The starting design is an antibody Fv that sits across the helices and neighboring loops of a response regulator transcription factor from Streptomyces. The structures described here and every rise or fall in binding are computational predictions, and none has been checked by experiment.

Target sequence: MRELSAREREIAHLVGRGLTNKEIGKELFVSSKTVEQHLSHVYEKLALTNRRELRDHVQRGILTQGN

Starting design: VH: EVQLQQSGGELAKPGASVKMSCKSSGYPLRIYRLHWAKQAAGAGLEWIGYIFFLAMLIAYNAAFKGKATLAADKSSSTAYMAAAALTSEDSAVYYCARSDIDGVDYWGQGTTLTVSS VL: DVLMTQAPLTLPVSLGDQASISCRSSQALEDSAEPNGLEWYLQKPGQSPALLIYKASNRASGVPDRFSGSGSGTDFTLKISRVEAEDLGVYYCFQELYQPSTFGGGTKLEIK

The two are predicted to dock like this:
Amino acid sequence: MRELSAREREIAHLVGRGLTNKEIGKELFVSSKTVEQHLSHVYEKLALTNRRELRDHVQRGILTQGN
Amino acid sequence: EVQLQQSGGELAKPGASVKMSCKSSGYPLRIYRLHWAKQAAGAGLEWIGYIFFLAMLIAYNAAFKGKATLAADKSSSTAYMAAAALTSEDSAVYYCARSDIDGVDYWGQGTTLTVSS
Amino acid sequence: DVLMTQAPLTLPVSLGDQASISCRSSQALEDSAEPNGLEWYLQKPGQSPALLIYKASNRASGVPDRFSGSGSGTDFTLKISRVEAEDLGVYYCFQELYQPSTFGGGTKLEIK
């Protein structure tokens, strides 16, 4: 399983804080499609299936440094 | 105009701790990343870690975990780096630097830390 | 960690010469969603580093057009078309795509 990039980790943590793709895109100055592409890579790399699972993983601290 | 003003040079004894600051002016810290880097005399640059303010995400280079602690006070637009259990290996210039979508585009002037015996 | 290897370590030149500096990464510095490529910095004697190039080939604001960056994947090059005295110092490549973010070891550009 490949390690997350810095941007992927940042986006994952914003999902954990409850931001939508549009909100994330606005804050990072990228399109919501670009955010979707990053999230698709995050799901693949972490073997997750959806946004809810990702939010759960982040909120439980699974994406802390070194994990 | 964006500026990162770092605190003044530090002289410390082995075993002591230090806390240095990096004050941002000209724009808010909220949407940016603030990096810290170390440059020992005659050496290259080494990334310590960063703060991603939007997510309150702090990440460390494993080499500095337990040595360095990063923090920020958004109300004063000031970031801090503390270093503990100092040895002569910690003597270096420490930089803070801002990044956004176009890379690390502003650097502080550096804080020189000298750890003497 | 992504290892960044620069060559040469020291580059002696005469003023007016072309200079070429290489940086190689141990893994590709591209993300298919958006590239967060390679950056180049110049640290002049006694100064903080300053950004020259971001995303491998874009000049930062105020950087003269005699500086150019190229490359992708794992191989990157910085070129200076005509070296001036103000260009002397240590050049670093840097990646922040993967953490820990890593610098190359530096290339000292100096007068022959």

Residues are numbered sequentially along each chain, without an antibody numbering scheme. VH Arg33 and Tyr50 make polar contacts with target Glu10, while VH Phe52, Leu54, Ala55 and Leu57 cover a patch that includes target His13, Leu14 and Leu28. VH Ile31 and Ile101 rest on target Phe29. From VL, CDR-L3 lies along target Ser5 and Ala6, and CDR-L1 meets the helix bearing target His38. Each new design is built from and compared with the reference, the best design so far, which at first is this one.

The first design has serine in place of VL Tyr98, and computed binding goes down. The tyrosine lies against target Ser5, whereas serine finds no lasting contact. The smaller side chain probably cannot reach this loop, and a new backbone hydrogen bond from VH Leu54 to target Arg17 does not make up the difference.

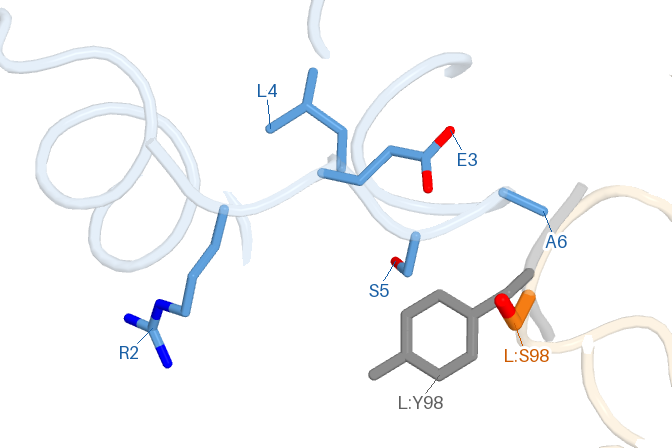
Serine in place of VL Tyr98 near target Leu4, Ser5 and Ala6, with the old side chain gray, the new one orange and target residues blue. Only one of the repeated predictions is pictured each time, with dashes for its possible hydrogen bonds; the text follows the consensus of the predictions, so the two can differ.

With tyrosine in place of VH Arg33, the Fv is expected to be a weaker binder. Arginine forms a salt bridge with target Glu10, though it also lies near the like charge of target Arg7. Tyrosine removes that repulsion and still touches the glutamate, but offers it only a neutral hydrogen bond. In this setting, the charge pair appears to be worth more than the repulsion costs.

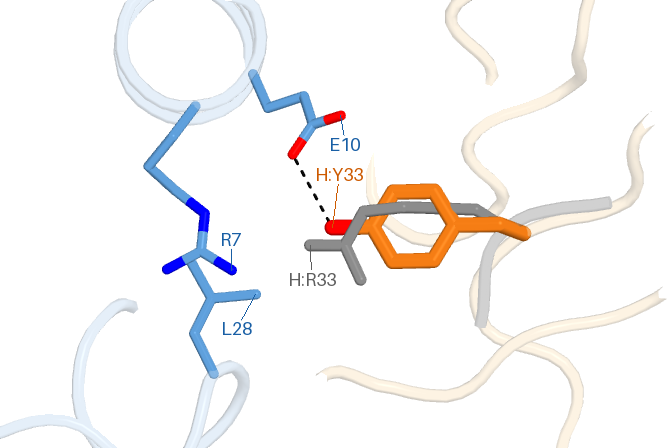
Tyrosine in place of VH Arg33, with target Arg7, Glu10 and Leu28.

Phenylalanine in place of VH Arg33, together with threonine in place of VH Ala55, sends computed binding sharply down. The complex cannot be modelled reliably, so the new contacts are unknown. Phenylalanine has no polar group for target Glu10, and threonine might crowd target His13 and Leu14, but the two effects cannot be separated.

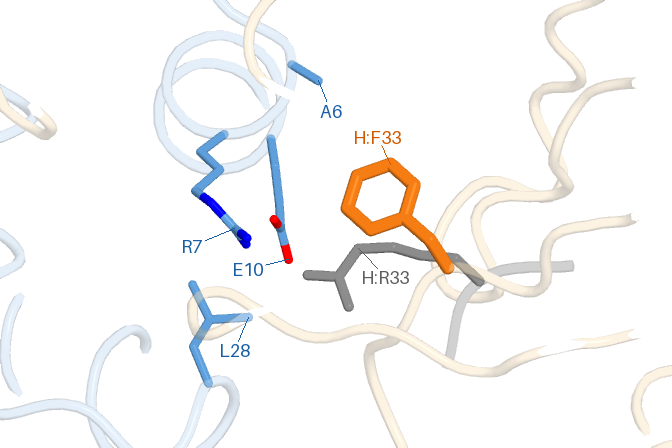
Phenylalanine in place of VH Arg33, with target Ala6, Arg7, Glu10 and Leu28.

The next design has glycine in place of VH Leu54, alanine in place of VH Leu57 and phenylalanine in place of VL Leu97. It is expected to be a much weaker binder, and again its position on the target is uncertain. In the reference, VH Leu54 covers target Leu14 and Glu27, and VH Leu57 covers target Arg9, Glu10 and His13. Trimming both plausibly removes too much nonpolar surface.

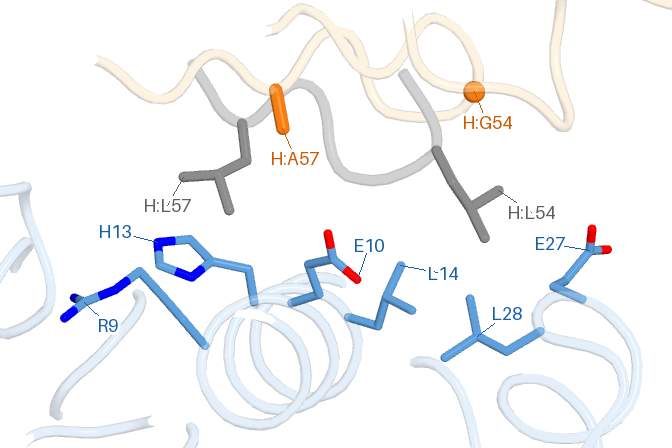
Alanine in place of VH Leu57 and glycine in place of VH Leu54, overlaid on the reference pose near target Glu10, His13, Leu14 and Glu27.

With proline in place of VH Arg30 and phenylalanine in place of VL Leu97, computed binding goes up. Proline gives up a salt bridge to target Glu27, and CDR-H2 loses some contact with target Leu14 and Glu10. Phenylalanine keeps the main-chain hydrogen bond with target Ala6 and adds packing against target Ser5, while VL Tyr98 gains contact with target Leu4 and VL Asp31 with target His41. A closer VL fit may outweigh the VH losses, although neither substitution is tested alone. This design becomes the reference.

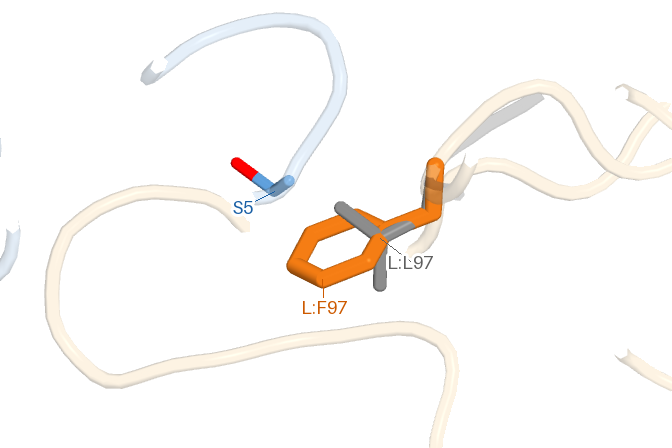
Phenylalanine in place of VL Leu97, beside target Ser5.

Glycine in place of VH Ala55, asparagine in place of VH Ile101 and glycine in place of VL Tyr98 together lower computed binding steeply. No dependable model of the complex emerges. The original side chains meet separate target patches: His13, Leu28 with Phe29, and the loop from Glu3 to Ser5. Removing them or making them polar probably loosens all these places at once.

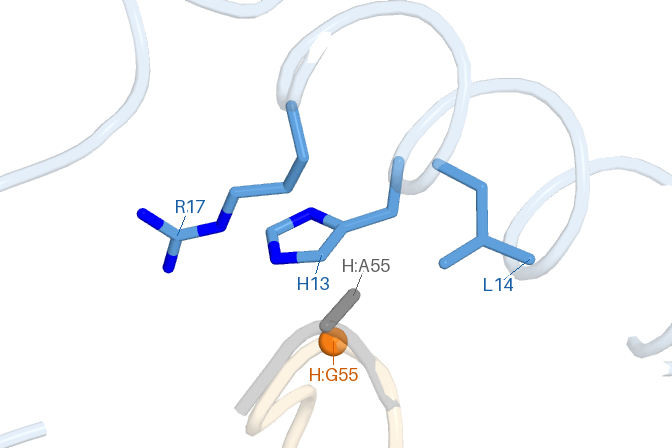
Glycine in place of VH Ala55, with target His13, Leu14 and Arg17.

Leucine in place of VH Tyr32 is expected to give a stronger binder. The tyrosine only grazes target Glu27 and Phe29, and leucine is just as lightly engaged with target Glu27 and Leu28, so direct contacts do not explain the gain. VH Leu54 does recover its contact with target Leu14, suggesting an indirect effect on how the loops sit. The substitution is carried into the reference.

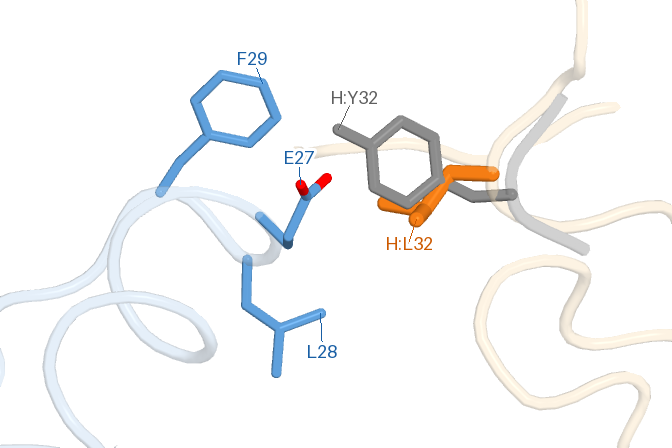
Leucine in place of VH Tyr32, near target Glu27, Leu28 and Phe29.

Leucine in place of VL Gln99 leaves computed binding essentially unchanged. Either side chain rests on target Ala6, so the glutamine's amide seems dispensable. VH Leu57 regains contact with target Glu10 without evident benefit, and the reference keeps its glutamine.

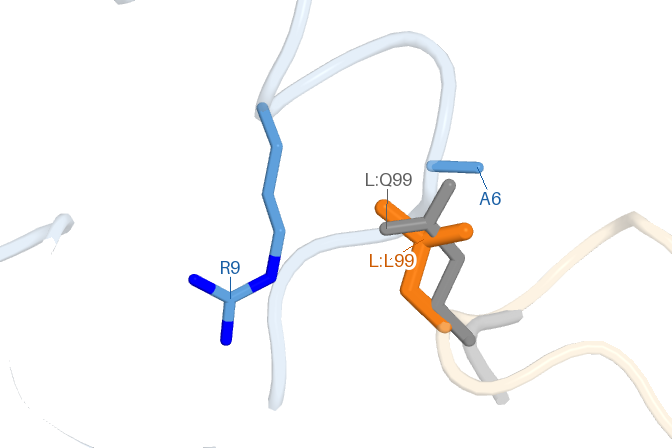
Leucine in place of VL Gln99, near target Ala6 and Arg9.

With tryptophan in place of VH Leu54, computed binding goes far down. The indole retains leucine's contacts with target Leu14 and Glu27, reaches target Leu19 and even hydrogen-bonds to the glutamate. Its neighbor VH Ala55, however, comes away from target His13. The bulky ring may displace the loop, a reminder that added contacts at one residue need not improve the whole interface.

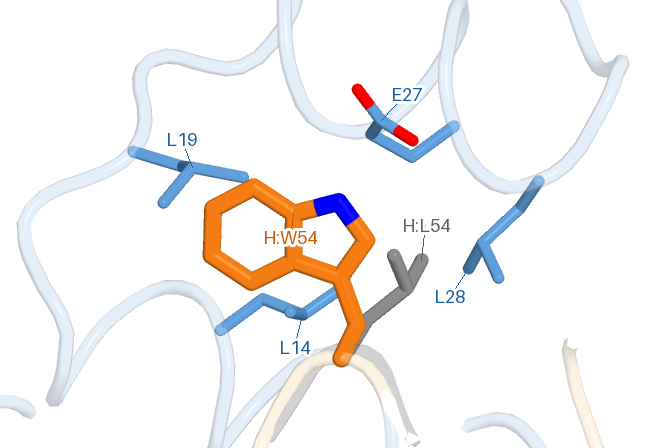
Tryptophan in place of VH Leu54, among target Leu14, Leu19, Glu27 and Leu28.

A design with proline in place of VH Leu54, valine in place of VL Ala33 and leucine in place of VL Gln99 is expected to be a stronger binder. Proline stays against target Glu27 but leaves target Leu14, which VH Ala55 now covers, and VH Leu57 returns to target Glu10. Valine meets target Gln37 and His38 as alanine did, and the new leucine stays on target Ala6, while VL Asp31 loses its packing against target His41. Because that leucine is neutral alone, the gain probably comes from proline shaping CDR-H2, valine filling more space, or the combination. All three substitutions enter the reference.

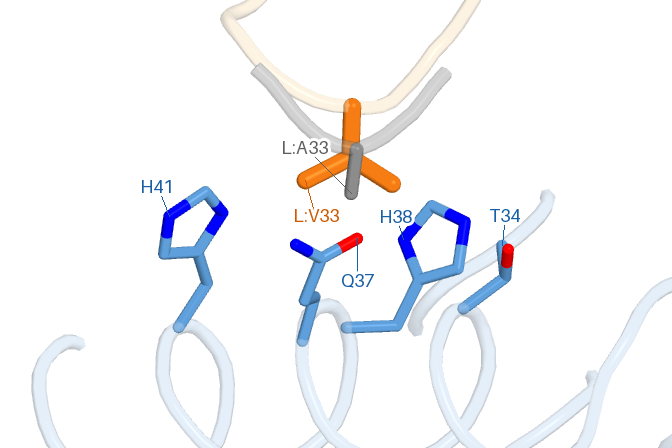
Valine in place of VL Ala33, facing target Thr34, Gln37, His38 and His41.

Lysine in place of VH Arg33, valine in place of VH Tyr50 and leucine in place of VL Tyr98 bring computed binding down sharply. Lysine preserves the salt bridge with target Glu10, but valine cannot supply the tyrosine's hydrogen bond, and VH Leu57 also slips off that glutamate. The VL leucine touches target Ser5 without reaching target Glu3 or Leu4. Keeping the charge pair apparently cannot offset these losses.

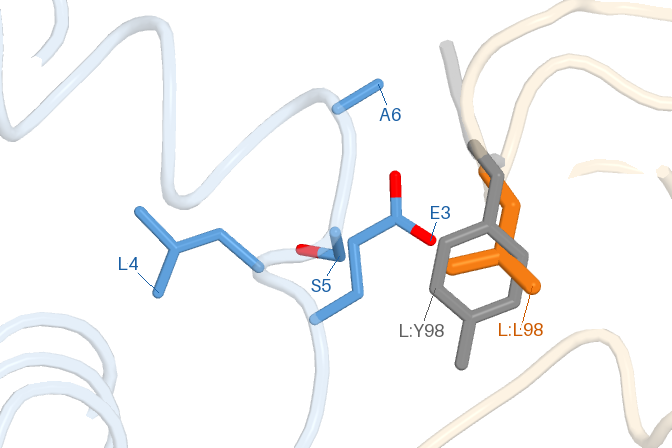
Leucine in place of VL Tyr98, along target Glu3, Leu4, Ser5 and Ala6.

With arginine in place of VH Leu32, proline in place of VH Tyr50 and serine in place of VL Glu34, the Fv is expected to be a far weaker binder. In the current reference, VH Leu32 rests on target Phe29. Arginine keeps that contact and adds both a salt bridge to target Glu27 and a hydrogen bond to its backbone. However, proline loses the hydrogen bond to target Glu10 and may distort its own strand, while serine only brushes target Arg7 and His38, where the VL glutamate packs. These costs seem to outweigh the new polar contacts.

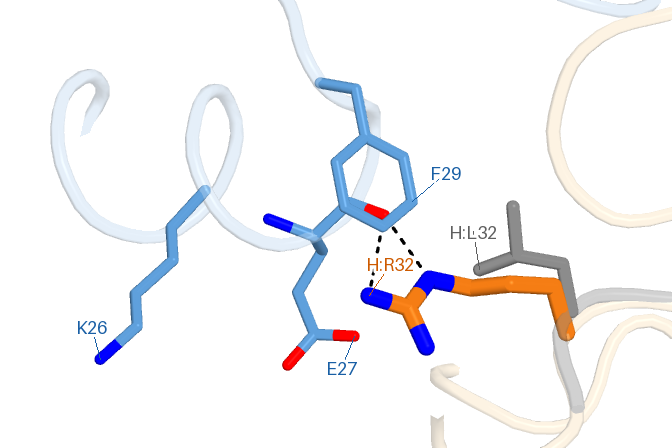
Arginine in place of VH Leu32, near target Lys26, Glu27 and Phe29.

Another design carries valine in place of VH Arg33, glycine in place of VH Ala59 and alanine in place of VL Pro100. Computed binding drops a long way. Valine scarcely reaches target Glu10, and VH Leu32 loses contact with target Phe29. The other two positions only skim target Gln65 before and after, so the lost salt bridge is the likeliest cause, although greater loop flexibility could contribute.

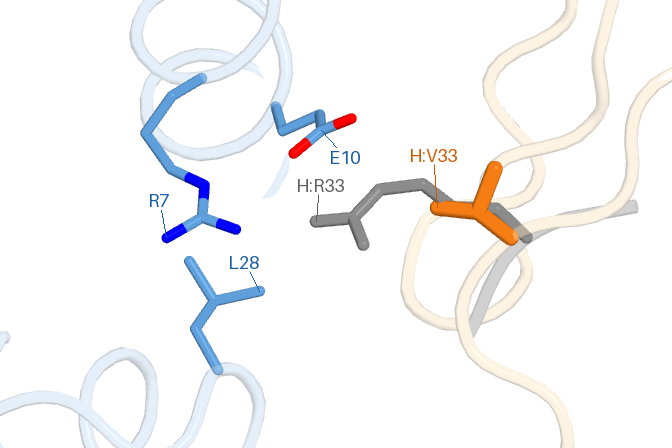
Valine in place of VH Arg33, with target Arg7, Glu10 and Leu28.

When lysine in place of VH Arg33 is combined with serine in place of both VH Phe52 and VH Ile101, computed binding again falls steeply. The salt bridge to target Glu10 survives, but the serines abandon the phenylalanine's packing on target Leu14 and Leu28 and the isoleucine's on target Phe29. CDR-H2 rearranges its contacts, with VH Ala55 and Leu57 both leaving target His13. Small polar side chains appear to be poor partners for this hydrophobic surface.

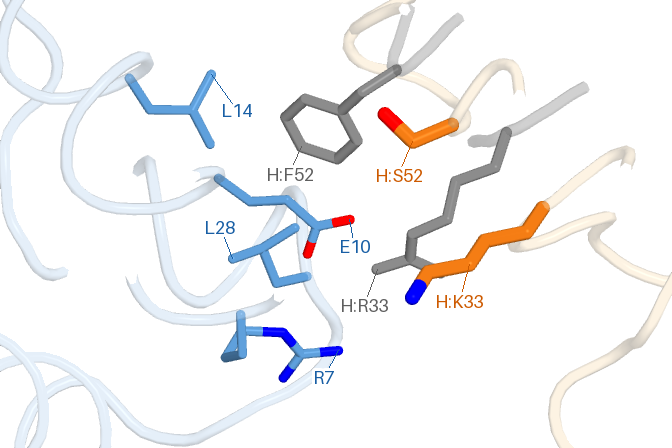
Lysine in place of VH Arg33 and serine in place of VH Phe52, with target Arg7, Glu10, Leu14 and Leu28.

Glutamine in place of VH Leu57 and glycine in place of VL Tyr98 are expected to make a much weaker binder. Glutamine keeps contact with target His13 but loses target Arg9 and Glu10. Glycine leaves the target loop from Glu3 to Ser5 without its aromatic cover. VL Glu34 gains a hydrogen bond to target Ser5 but also approaches the like charge of target Glu8. Lost packing on both chains probably accounts for the decline.

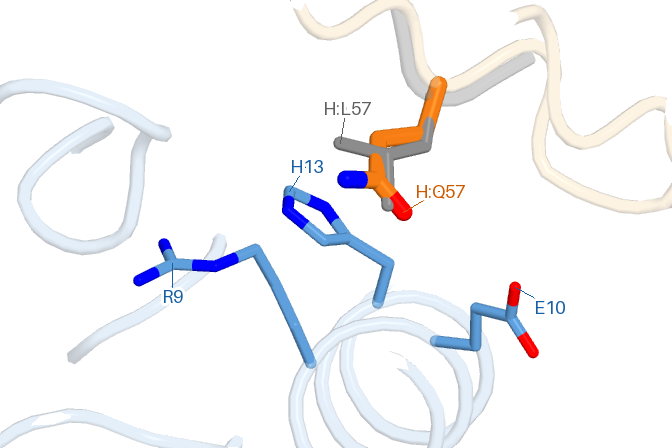
Glutamine in place of VH Leu57, beside target Arg9, Glu10 and His13.

With tyrosine in place of both VH Phe52 and VH Leu57, and leucine in place of VL Ser32, computed binding goes down by a wide margin. VH Tyr52 stays on target Glu10 and Leu14 but loses target Leu28, and VH Tyr57 retains only target His13. The VL leucine gives up a faint contact with target His41. Contacts from VH Leu32 to target Phe29 and from VH Ala55 to target Leu14 also disappear, suggesting that the larger, more polar rings unsettle the fit.

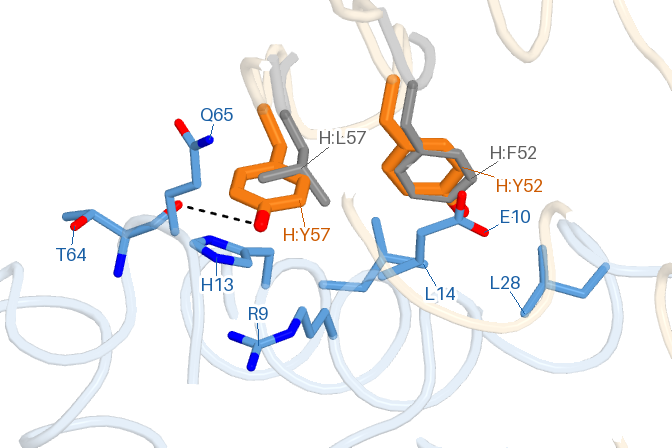
Tyrosine in place of VH Phe52 and VH Leu57, near target Arg9, Glu10, His13, Leu14 and Leu28.

Tyrosine in place of VH Arg33, methionine in place of VH Leu34 and glycine in place of VL Glu30 leave computed binding about level, and the reference stands. Tyrosine again trades the salt bridge for a hydrogen bond and packing with target Glu10, while the other two positions make no lasting target contact. The contacts do not explain why the exchange is tolerated here when it was costly in the starting design. Either the accompanying substitutions or those already adopted may compensate.

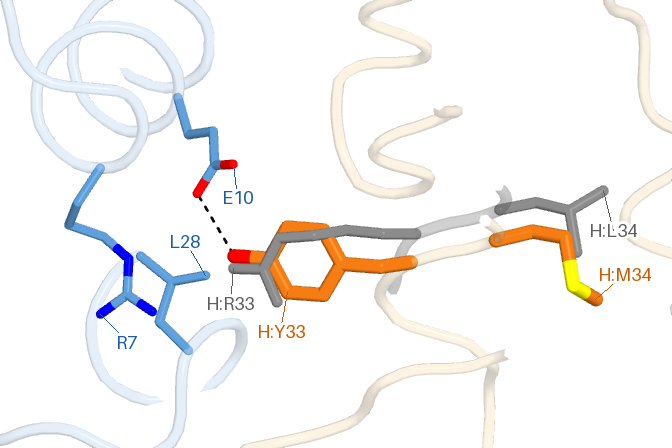
Tyrosine in place of VH Arg33 and methionine in place of VH Leu34, with target Arg7, Glu10 and Leu28.

The best design overall is therefore the standing reference, which differs from the start by VH Pro30, Leu32 and Pro54 and VL Val33, Phe97 and Leu99. It is expected to be a much stronger binder than the starting design, and its interface is modelled with confidence.

Final design: VH: EVQLQQSGGELAKPGASVKMSCKSSGYPLPILRLHWAKQAAGAGLEWIGYIFFPAMLIAYNAAFKGKATLAADKSSSTAYMAAAALTSEDSAVYYCARSDIDGVDYWGQGTTLTVSS VL: DVLMTQAPLTLPVSLGDQASISCRSSQALEDSVEPNGLEWYLQKPGQSPALLIYKASNRASGVPDRFSGSGSGTDFTLKISRVEAEDLGVYYCFQEFYLPSTFGGGTKLEIK

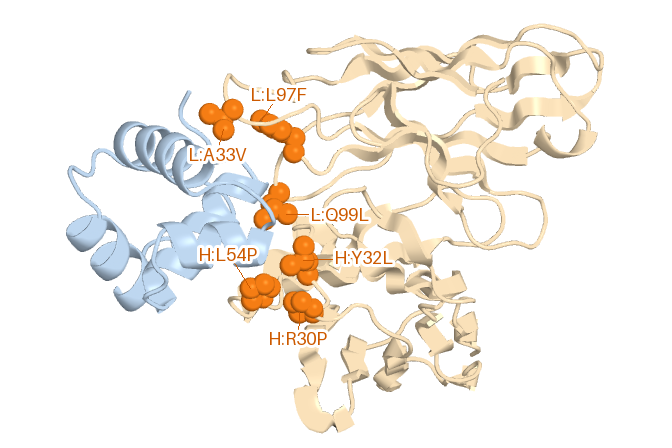
The whole final complex, with the target pale blue, the binder pale orange and side chains that differ from the start shown as orange spheres.

For this target, the predictions favor a binder that gives target Glu10 polar partners and surrounds them with closely fitted nonpolar side chains. VH Arg33 and Tyr50 supply those partners, with tyrosine an alternative at VH position 33 in some settings. VH Phe52, Ala55 and Leu57 cover the patch around target His13, Leu14 and Leu28, compact VH Pro54 meets target Glu27, and aliphatic VH Leu32 and Ile101 cover target Phe29. On VL, the favored arrangement places aromatic Phe97 and Tyr98 along the target loop from Glu3 to Ser5, keeps the main-chain hydrogen bond to target Ala6, and sets Val33 and Glu34 against target His38.

The predictions disfavor a purely nonpolar residue at VH position 33, loss of the hydrogen bond from VH Tyr50, tryptophan at VH position 54, smaller or more polar residues at VH positions 52, 57 and 101, and shortening VL Tyr98. Many of these preferences come from combined substitutions, so they describe the interface as a whole more securely than any single position.